Side-chain replacements in an antibody Fv against a DUF503 protein

The target is a bacterial DUF503 domain-containing protein: MVVGIARYELVLHAPQNLKEKRGIVRKILGRCRERFPISAAEVGCHDLWQRASIGVAVVVADEAEADSVFARIEEEIDRIGLAEVCDRETEFVHL

The starting Fv, with its heavy (H:) and light (L:) chains each numbered sequentially, is: VH: QVQLVQSGAEVKKPGASVKVSCKASGYTFTDVIINWMRQAPGQGLEWMGWIHPEFGLTTYADKFQGRVTFTLDTSISTAYMELSRLRSDDTAVYYCARNLLVGLSGYWAFGIWGQGTLVTVSS VL: DVVMTQSPLSLPVTLGQPASISCRSSQSLLLENGNNYLHWYLQKPGQSPQLLIYLGSNRASGVPDRFSGSGSGTDFTLKISRVEAEDVGVYYCMQTLYNPYTFGQGTKLEIK

The predicted pose of the binder on its target:
Amino acid sequence: MVVGIARYELVLHAPQNLKEKRGIVRKILGRCRERFPISAAEVGCHDLWQRASIGVAVVVADEAEADSVFARIEEEIDRIGLAEVCDRETEFVHL
Amino acid sequence: QVQLVQSGAEVKKPGASVKVSCKASGYTFTDVIINWMRQAPGQGLEWMGWIHPEFGLTTYADKFQGRVTFTLDTSISTAYMELSRLRSDDTAVYYCARNLLVGLSGYWAFGIWGQGTLVTVSS
Amino acid sequence: DVVMTQSPLSLPVTLGQPASISCRSSQSLLLENGNNYLHWYLQKPGQSPQLLIYLGSNRASGVPDRFSGSGSGTDFTLKISRVEAEDVGVYYCMQTLYNPYTFGQGTKLEIK
Repeated sequence: MVVGIARYELVLHAPQNLKEKRGIVRKILGRCRERFPISAAEVGCHDLWQRASIGVAVVVADEAEADSVFARIEEEIDRIGLAEVCDRETEFVHL
Repeated sequence: QVQLVQSGAEVKKPGASVKVSCKASGYTFTDVIINWMRQAPGQGLEWMGWIHPEFGLTTYADKFQGRVTFTLDTSISTAYMELSRLRSDDTAVYYCARNLLVGLSGYWAFGIWGQGTLVTVSS
Repeated sequence: DVVMTQSPLSLPVTLGQPASISCRSSQSLLLENGNNYLHWYLQKPGQSPQLLIYLGSNRASGVPDRFSGSGSGTDFTLKISRVEAEDVGVYYCMQTLYNPYTFGQGTKLEIK
């Protein structure tokens, strides 16, 4: 059993304040939770209006399955078009 | 064919409002952000903001906050820009444009532009 | 706001000769992913702008290979290797990293 953990660093080109940024991030998180069997939250850059860091966790059989889920999440964020993924870091916990 | 077709030229008096339409075809309207720009006669281009058709989220450049409103009618794949309390220096050609869809990296360039809508504000 | 400064503002060129347009940004447009959020447009007389170059150096679909973009961070250049009559118009650079998105003043290219 593997717990996959990913952190996505996002660039938001449009918001002019934290309220607009939080609205965008909330929509992204909601869509990701809706489409993927994951736990997700904003985990960094809370005070920055053009940046967001989001964290994701998933339970899968192996690392390849986790990486596949993380790649599909990145594709969905890009499809949404509210932010750009500029970095992704992953970790795995084997149980 | 991806196209953005805008409504025709308008003549308005100071204090009035104008609503410009931008009808999209050839792609899934809700997938791509629509940007609005304007160009005063003999001047450069100025970004006014954008609207996301799927979520209805809007962003307005500070200069236009409080006077401009972006709306949608997704049933006819159309975006609207309404500018209120018009002044003579609002005379410009108004453009809609959508984001480029080329991989992840190019999304924020404006790949397809409407033909432009001349709005003339005169007394 | 990020100020985009183009040079020259007027560019008379002889047919068949090269042309070069400079664009300078008041802030770096380079992101950690290696992309520069700088784009070039051509507005031909009486037409809407059309995208030429995106992310500093990538030609848009259908743009002839005589157009090239280079530069990084704050300094960018658009080059035309051999100017043709159809290249007449106003060239704009635009940044899309910081809100509000901003354009340069434009460079008017003319055939002399």

Every structure and outcome here is a computed view of the interface, not a laboratory measurement.

The first variant, H:S105R, is predicted to bind more tightly than the starting design. H:Ser105 in CDR-H3 has no lasting contact with the target, whereas arginine lies against target Asp78 and forms salt bridges with it and target Glu84. The longer side chain probably helps by reaching a surface that serine cannot. This variant becomes the parent, the design on which further replacements are made and judged.

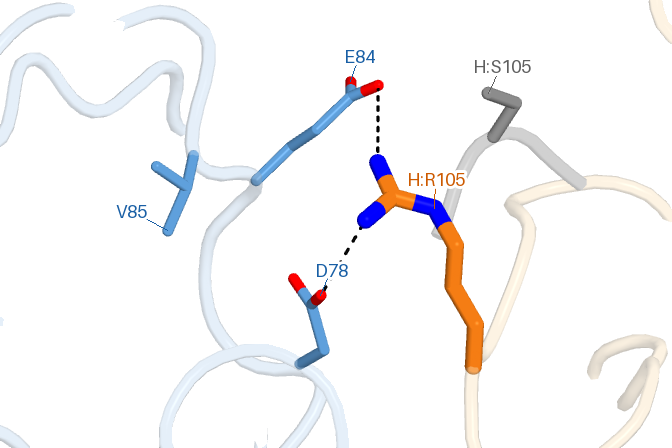
H:S105R is shown near target Asp78, Glu84 and Val85, with the old side chain gray, the new one orange and target residues blue. Each close-up shows one of several predicted models, with close polar atoms joined by dashes; a bond that most other predictions lack is treated as absent in the text.

Next door, H:G106V comes out behind the parent in the prediction. Glycine only grazes target Asp78, while valine rests on target Gly81, and H:Trp108 loses its contact with target Ala83. A rigid, β-branched side chain may fit this part of the loop poorly.

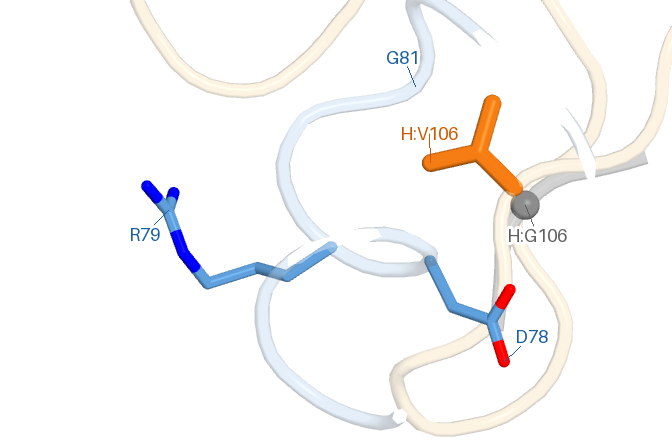
H:G106V is shown with target Asp78, Arg79 and Gly81.

H:T59A, in CDR-H2, is disfavored by the calculation. Threonine sits against target Ala14, which alanine scarcely reaches, and the hydrogen bond from L:Asn99 to target Gln16 also disappears. Shortening the side chain seems to loosen the hold on this target loop.

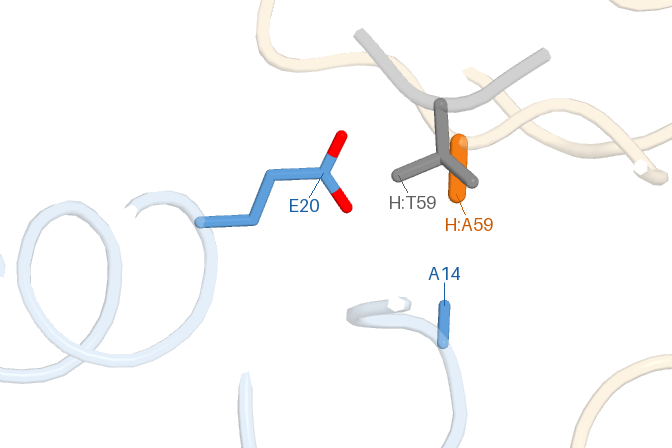
H:T59A appears beside target Ala14 and Glu20.

With L:Y98F in CDR-L3, the prediction is essentially unchanged, and the parent is kept. Either ring merely brushes target His13 and Gln50, so the tyrosine hydroxyl appears to contribute little.

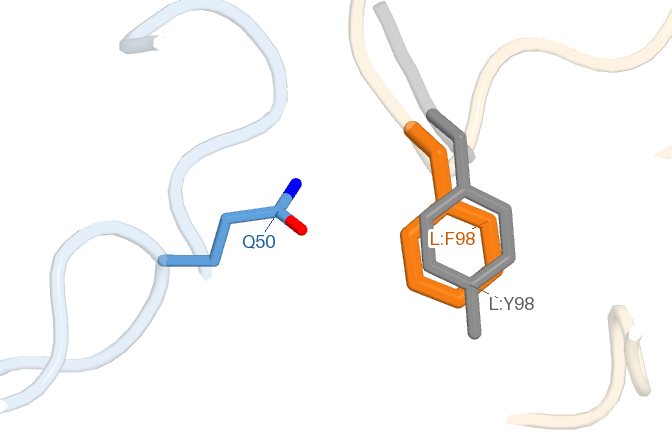
L:Y98F is drawn with target Gln50.

The CDR-H1 variant H:I33E is predicted to bind far more weakly. Isoleucine lies just within reach of target Gly81, and glutamate makes only glancing contact with target Gly81 and Leu82. The likely cost is a charge placed beside a nonpolar patch, where it would shed water without gaining a partner.

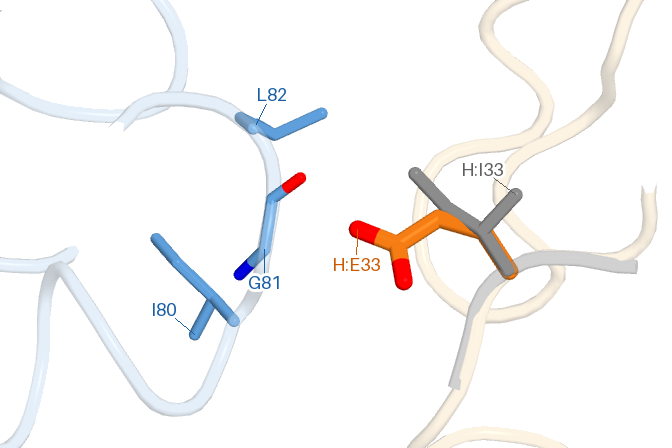
H:I33E is shown with target Ile80, Gly81 and Leu82.

H:R105Y comes out level with the parent in the prediction. Tyrosine gives up the salt bridges to target Asp78 and Glu84 and leans on target Glu75 instead. Positive charge therefore seems dispensable here if a large side chain finds another contact. The parent keeps its arginine.

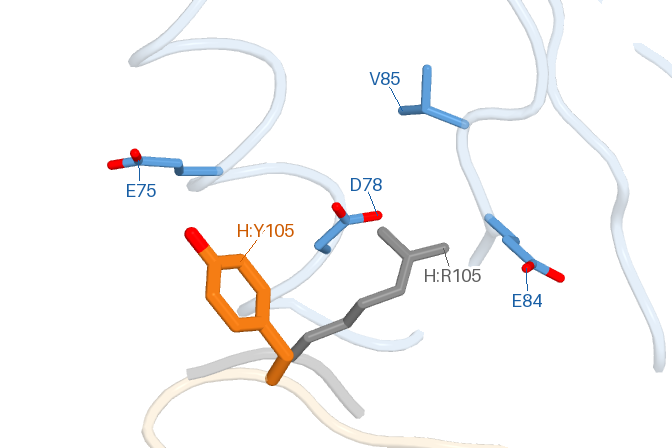
H:R105Y appears with target Glu75, Asp78, Glu84 and Val85.

For H:I33W, the calculation predicts weaker binding. Unlike the isoleucine, tryptophan presses against target Ala14 and Leu82 and hydrogen-bonds to the backbone of target Gly81. However, H:Trp50 leaves target Leu82, H:His52 loses its bond to the backbone of target Ile80, and H:Glu54 loses its salt bridge to target Arg79. The bulky ring apparently gains its contacts at the expense of CDR-H2.

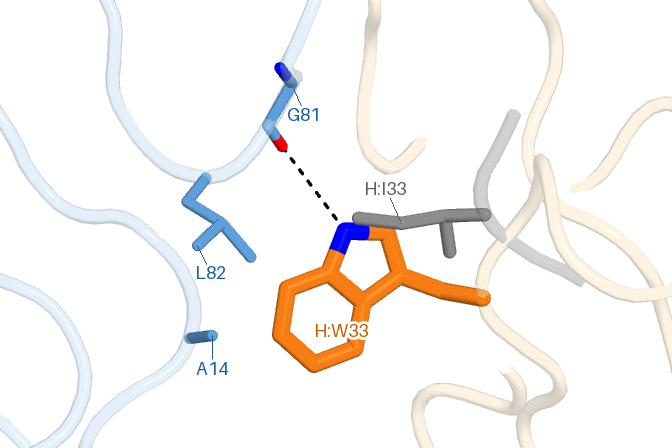
H:I33W is drawn with target Ala14, Gly81 and Leu82.

H:W108R, in CDR-H3, comes out behind in the prediction. Tryptophan covers target His13, Ala83 and Glu84. Arginine still meets that histidine, hydrogen-bonding to it, and forms a salt bridge with the glutamate. Yet L:Tyr37 and L:Thr96 lose contacts with target His13, and L:Leu97 loses its bond to target Gln50, suggesting that the ring helps seat the target against the light chain.

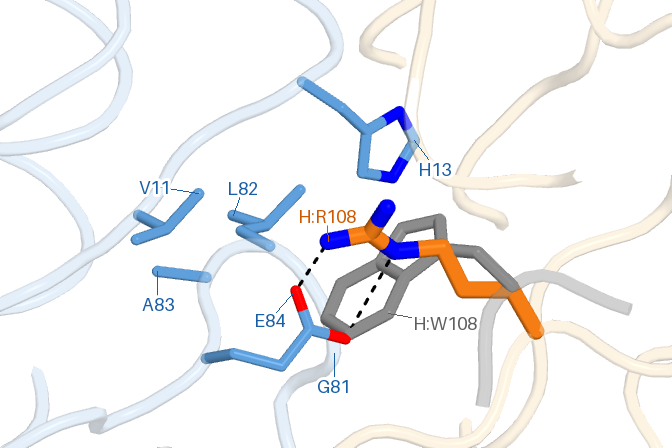
H:W108R is shown with target Val11, His13, Gly81, Leu82, Ala83 and Glu84.

In CDR-L1, L:Y37L is favored by the calculation. Tyrosine contacts target His13 and Glu84 and hydrogen-bonds to the latter, while leucine keeps only the packing against the glutamate. Meanwhile H:Trp50 trades target Ala14 for target Ile24 and a hydrogen bond to the backbone of target His13. The smaller residue may let the whole interface settle differently, outweighing the lost contacts. It joins H:S105R in the parent.

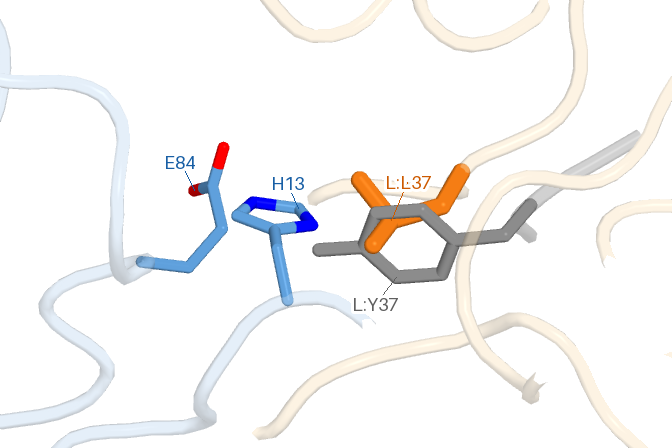
L:Y37L appears beside target His13 and Glu84.

The combination H:D31Y+H:T58N+L:Y98D is predicted to bind about as tightly as the parent and is not retained. H:Tyr31 lies against target Arg79 in place of a salt bridge, and H:Glu54 resumes pairing with that arginine. H:Asn58, like threonine, hardly meets target Glu20, while L:Asp98 turns a faint contact with target Gln50 into a hydrogen bond. The individual effects may be small or may cancel.

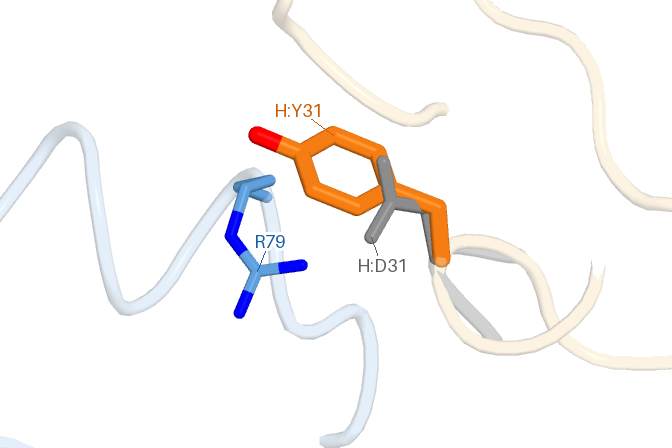
H:D31Y is drawn with target Arg79.

H:T59N makes no appreciable difference to the prediction, so threonine stays. In the present parent it sits against target Ala14 and hydrogen-bonds to that residue's backbone and to target Glu20. Asparagine does all the same things, which plausibly explains why it is tolerated where alanine is not.

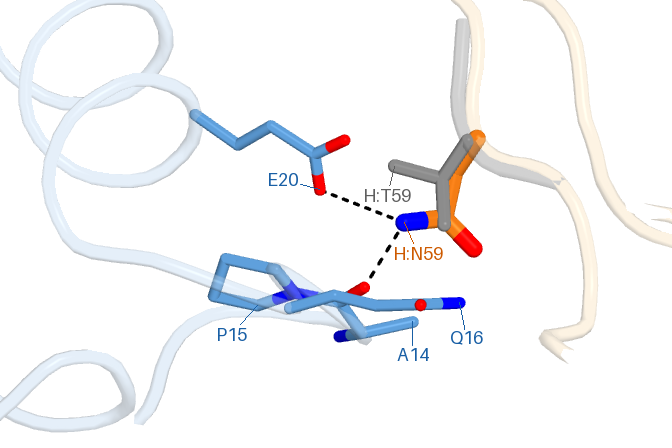
H:T59N is shown with target Ala14, Pro15, Gln16 and Glu20.

The CDR-H3 replacement H:L104D is neither favored nor disfavored by the calculation, and leucine is kept. Both side chains only skim target Arg79. Aspartate forms no salt bridge with it, and H:Asp31 loses its own, so placing an opposite charge nearby does not guarantee an ion pair.

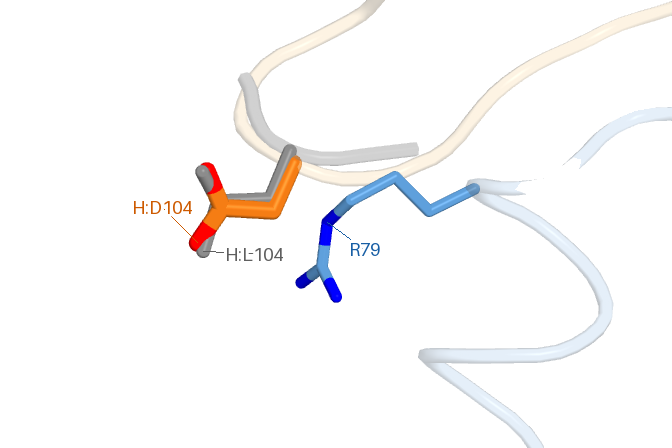
H:L104D appears beside target Arg79.

H:H52N+L:N33F+L:Y98T is predicted to bind more weakly. H:Asn52 preserves histidine's bond to the backbone of target Ile80 but not its packing against target Leu82. L:Phe33 contacts target Asp87, abandoning asparagine's hold on target Cys86 and the backbone of target Val85. L:Thr98 stays marginal to target Gln50. H:Trp50 and H:Leu57 also part from target Ile24. Lost nonpolar packing is a plausible cause, though no single replacement can be blamed.

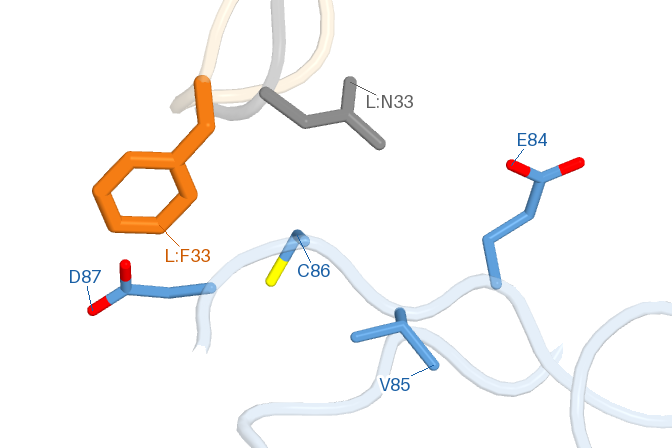
L:N33F is drawn with target Glu84, Val85, Cys86 and Asp87.

H:T58Q+H:G106N+L:L31I comes out ahead in the prediction and becomes the parent. Where glycine had little contact, H:Asn106 makes a backbone-to-backbone hydrogen bond with target Asp78, bonds to the backbone of target Arg79 and rests on target Gly81. H:Gln58 remains at the fringe of target Glu20, and L:Ile31 contacts target Glu84 and Cys86 as leucine does. The asparagine offers the clearest explanation, since it adds hydrogen bonds not seen with valine, but its effect is not isolated.

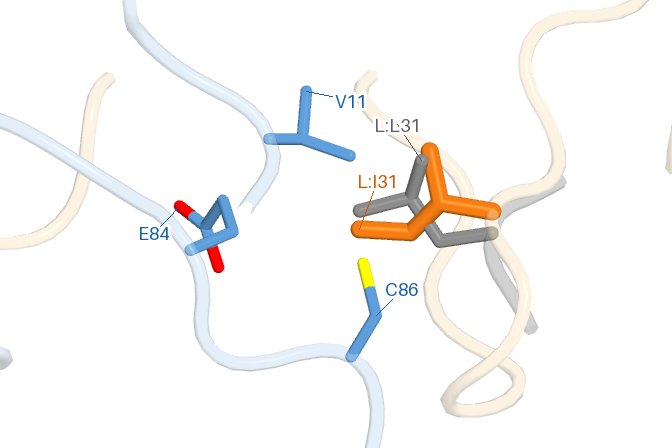
L:L31I is shown with target Val11, Glu84 and Cys86.

L:N33Y+L:Y98L+L:N99I is strongly disfavored by the calculation. In the parent, L:Asn33 and L:Asn99 hydrogen-bond to the backbones of target Val85 and Ala14, respectively, and L:Tyr98 just reaches target Gln50. Removing both amides may release the light chain, but the variant cannot be placed reliably on the target, so its contacts offer no test of that idea.

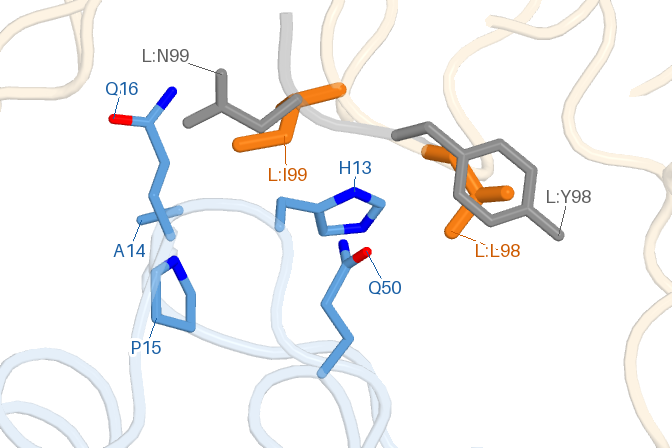
L:N99I and L:Y98L appear with target His13, Ala14, Pro15, Gln16 and Gln50.

The variant H:I33Y+H:E54S+L:L97F falls far behind in the prediction. H:Tyr33 exchanges isoleucine's contact with target Gly81 for target Leu82 and the backbone of target Ile80, the very contacts that H:His52 loses. H:Ser54 forfeits the salt bridge to target Arg31. L:Phe97 retains the backbone bond to target Gln50 and adds target Val11. The displacement of H:His52 recalls H:I33W, although the missing ion pair could matter as well.

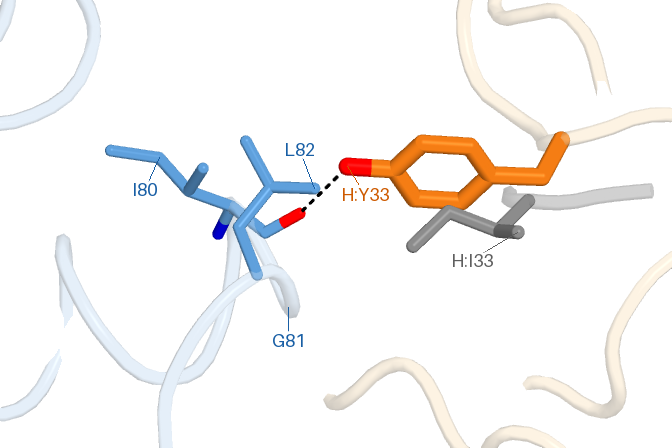
H:I33Y is drawn with target Ile80, Gly81 and Leu82.

L:L97P leaves predicted binding about the same and is not carried forward. Proline keeps the backbone hydrogen bond to target Gln50 and adds another to the backbone of target Ala14. This CDR-L3 position seems to act mainly through its main chain.

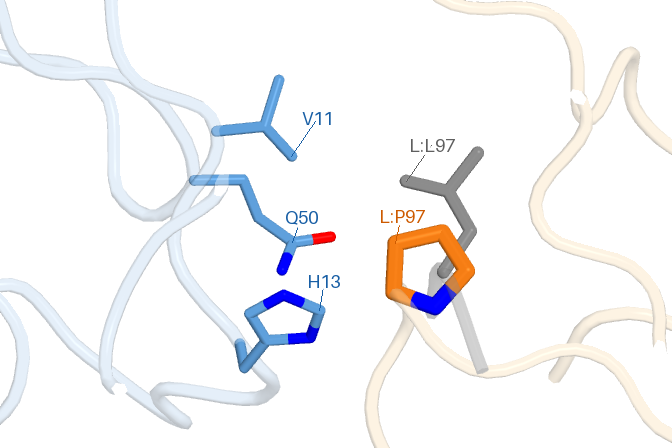
L:L97P is shown with target Val11, His13 and Gln50.

At the adjacent position, L:Y98Q is predicted to bind more weakly. Tyrosine grazes target Gln50 and glutamine grazes both it and target His13, so direct contacts explain little. Elsewhere the light chain gains hydrogen bonds to target Glu84, but those from H:Trp108 to target His13 and from L:Leu97 to target Gln50 disappear. The effect may be indirect, and a ring is not evidently required, since aspartate is tolerated in combination.

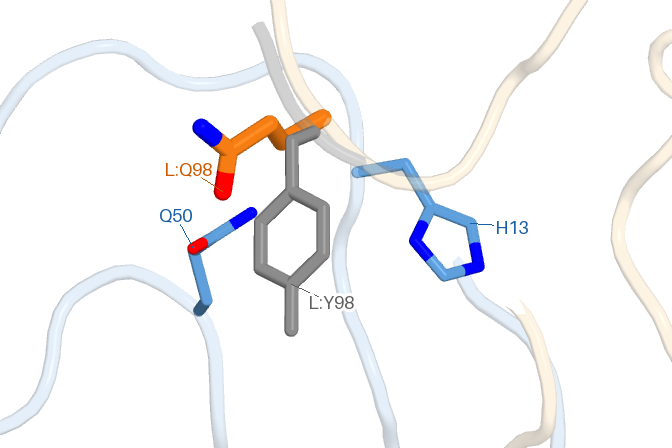
L:Y98Q appears beside target His13 and Gln50.

The best design overall carries H:T58Q+H:S105R+H:G106N+L:L31I+L:Y37L. It is predicted to bind far more tightly than the starting Fv, with moderate confidence in the modelled interface. Its sequence is: VH: QVQLVQSGAEVKKPGASVKVSCKASGYTFTDVIINWMRQAPGQGLEWMGWIHPEFGLQTYADKFQGRVTFTLDTSISTAYMELSRLRSDDTAVYYCARNLLVGLRNYWAFGIWGQGTLVTVSS VL: DVVMTQSPLSLPVTLGQPASISCRSSQSLLIENGNNLLHWYLQKPGQSPQLLIYLGSNRASGVPDRFSGSGSGTDFTLKISRVEAEDVGVYYCMQTLYNPYTFGQGTKLEIK

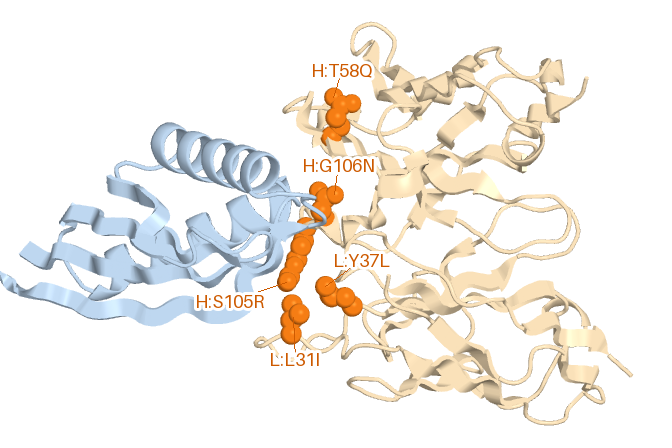
The final complex is shown with the target pale blue, the binder pale orange and side chains that differ from the start as orange spheres.

Against this target, the predictions favor a nonpolar CDR-H2 surface, with H:Trp50, H:His52, H:Phe55 and H:Leu57 covering the patch around target Ile24, Ile80 and Leu82. At its edges, H:Glu54 pairs with target Arg31, and a small hydrogen-bonding residue at H:59, threonine or asparagine, engages target Ala14 and Glu20. In CDR-H3 they favor a long side chain at H:105, arginine or tyrosine, and tryptophan at H:108 against target His13. Asparagine at H:106 suits the target backbone at Asp78 and Arg79, though the evidence comes from a combined variant.

On the light chain, the predictions prefer leucine to tyrosine at L:37, beside target Glu84. They also support keeping the backbone-binding amides L:Asn33 and L:Asn99, again judging only from combinations. The replacements they argue against are an acidic or large aromatic residue at H:33, alanine at H:59, valine at H:106, arginine at H:108 and glutamine at L:98. Several of these make new contacts while their neighbors lose established ones, so each side chain is best judged by its effect on the whole interface.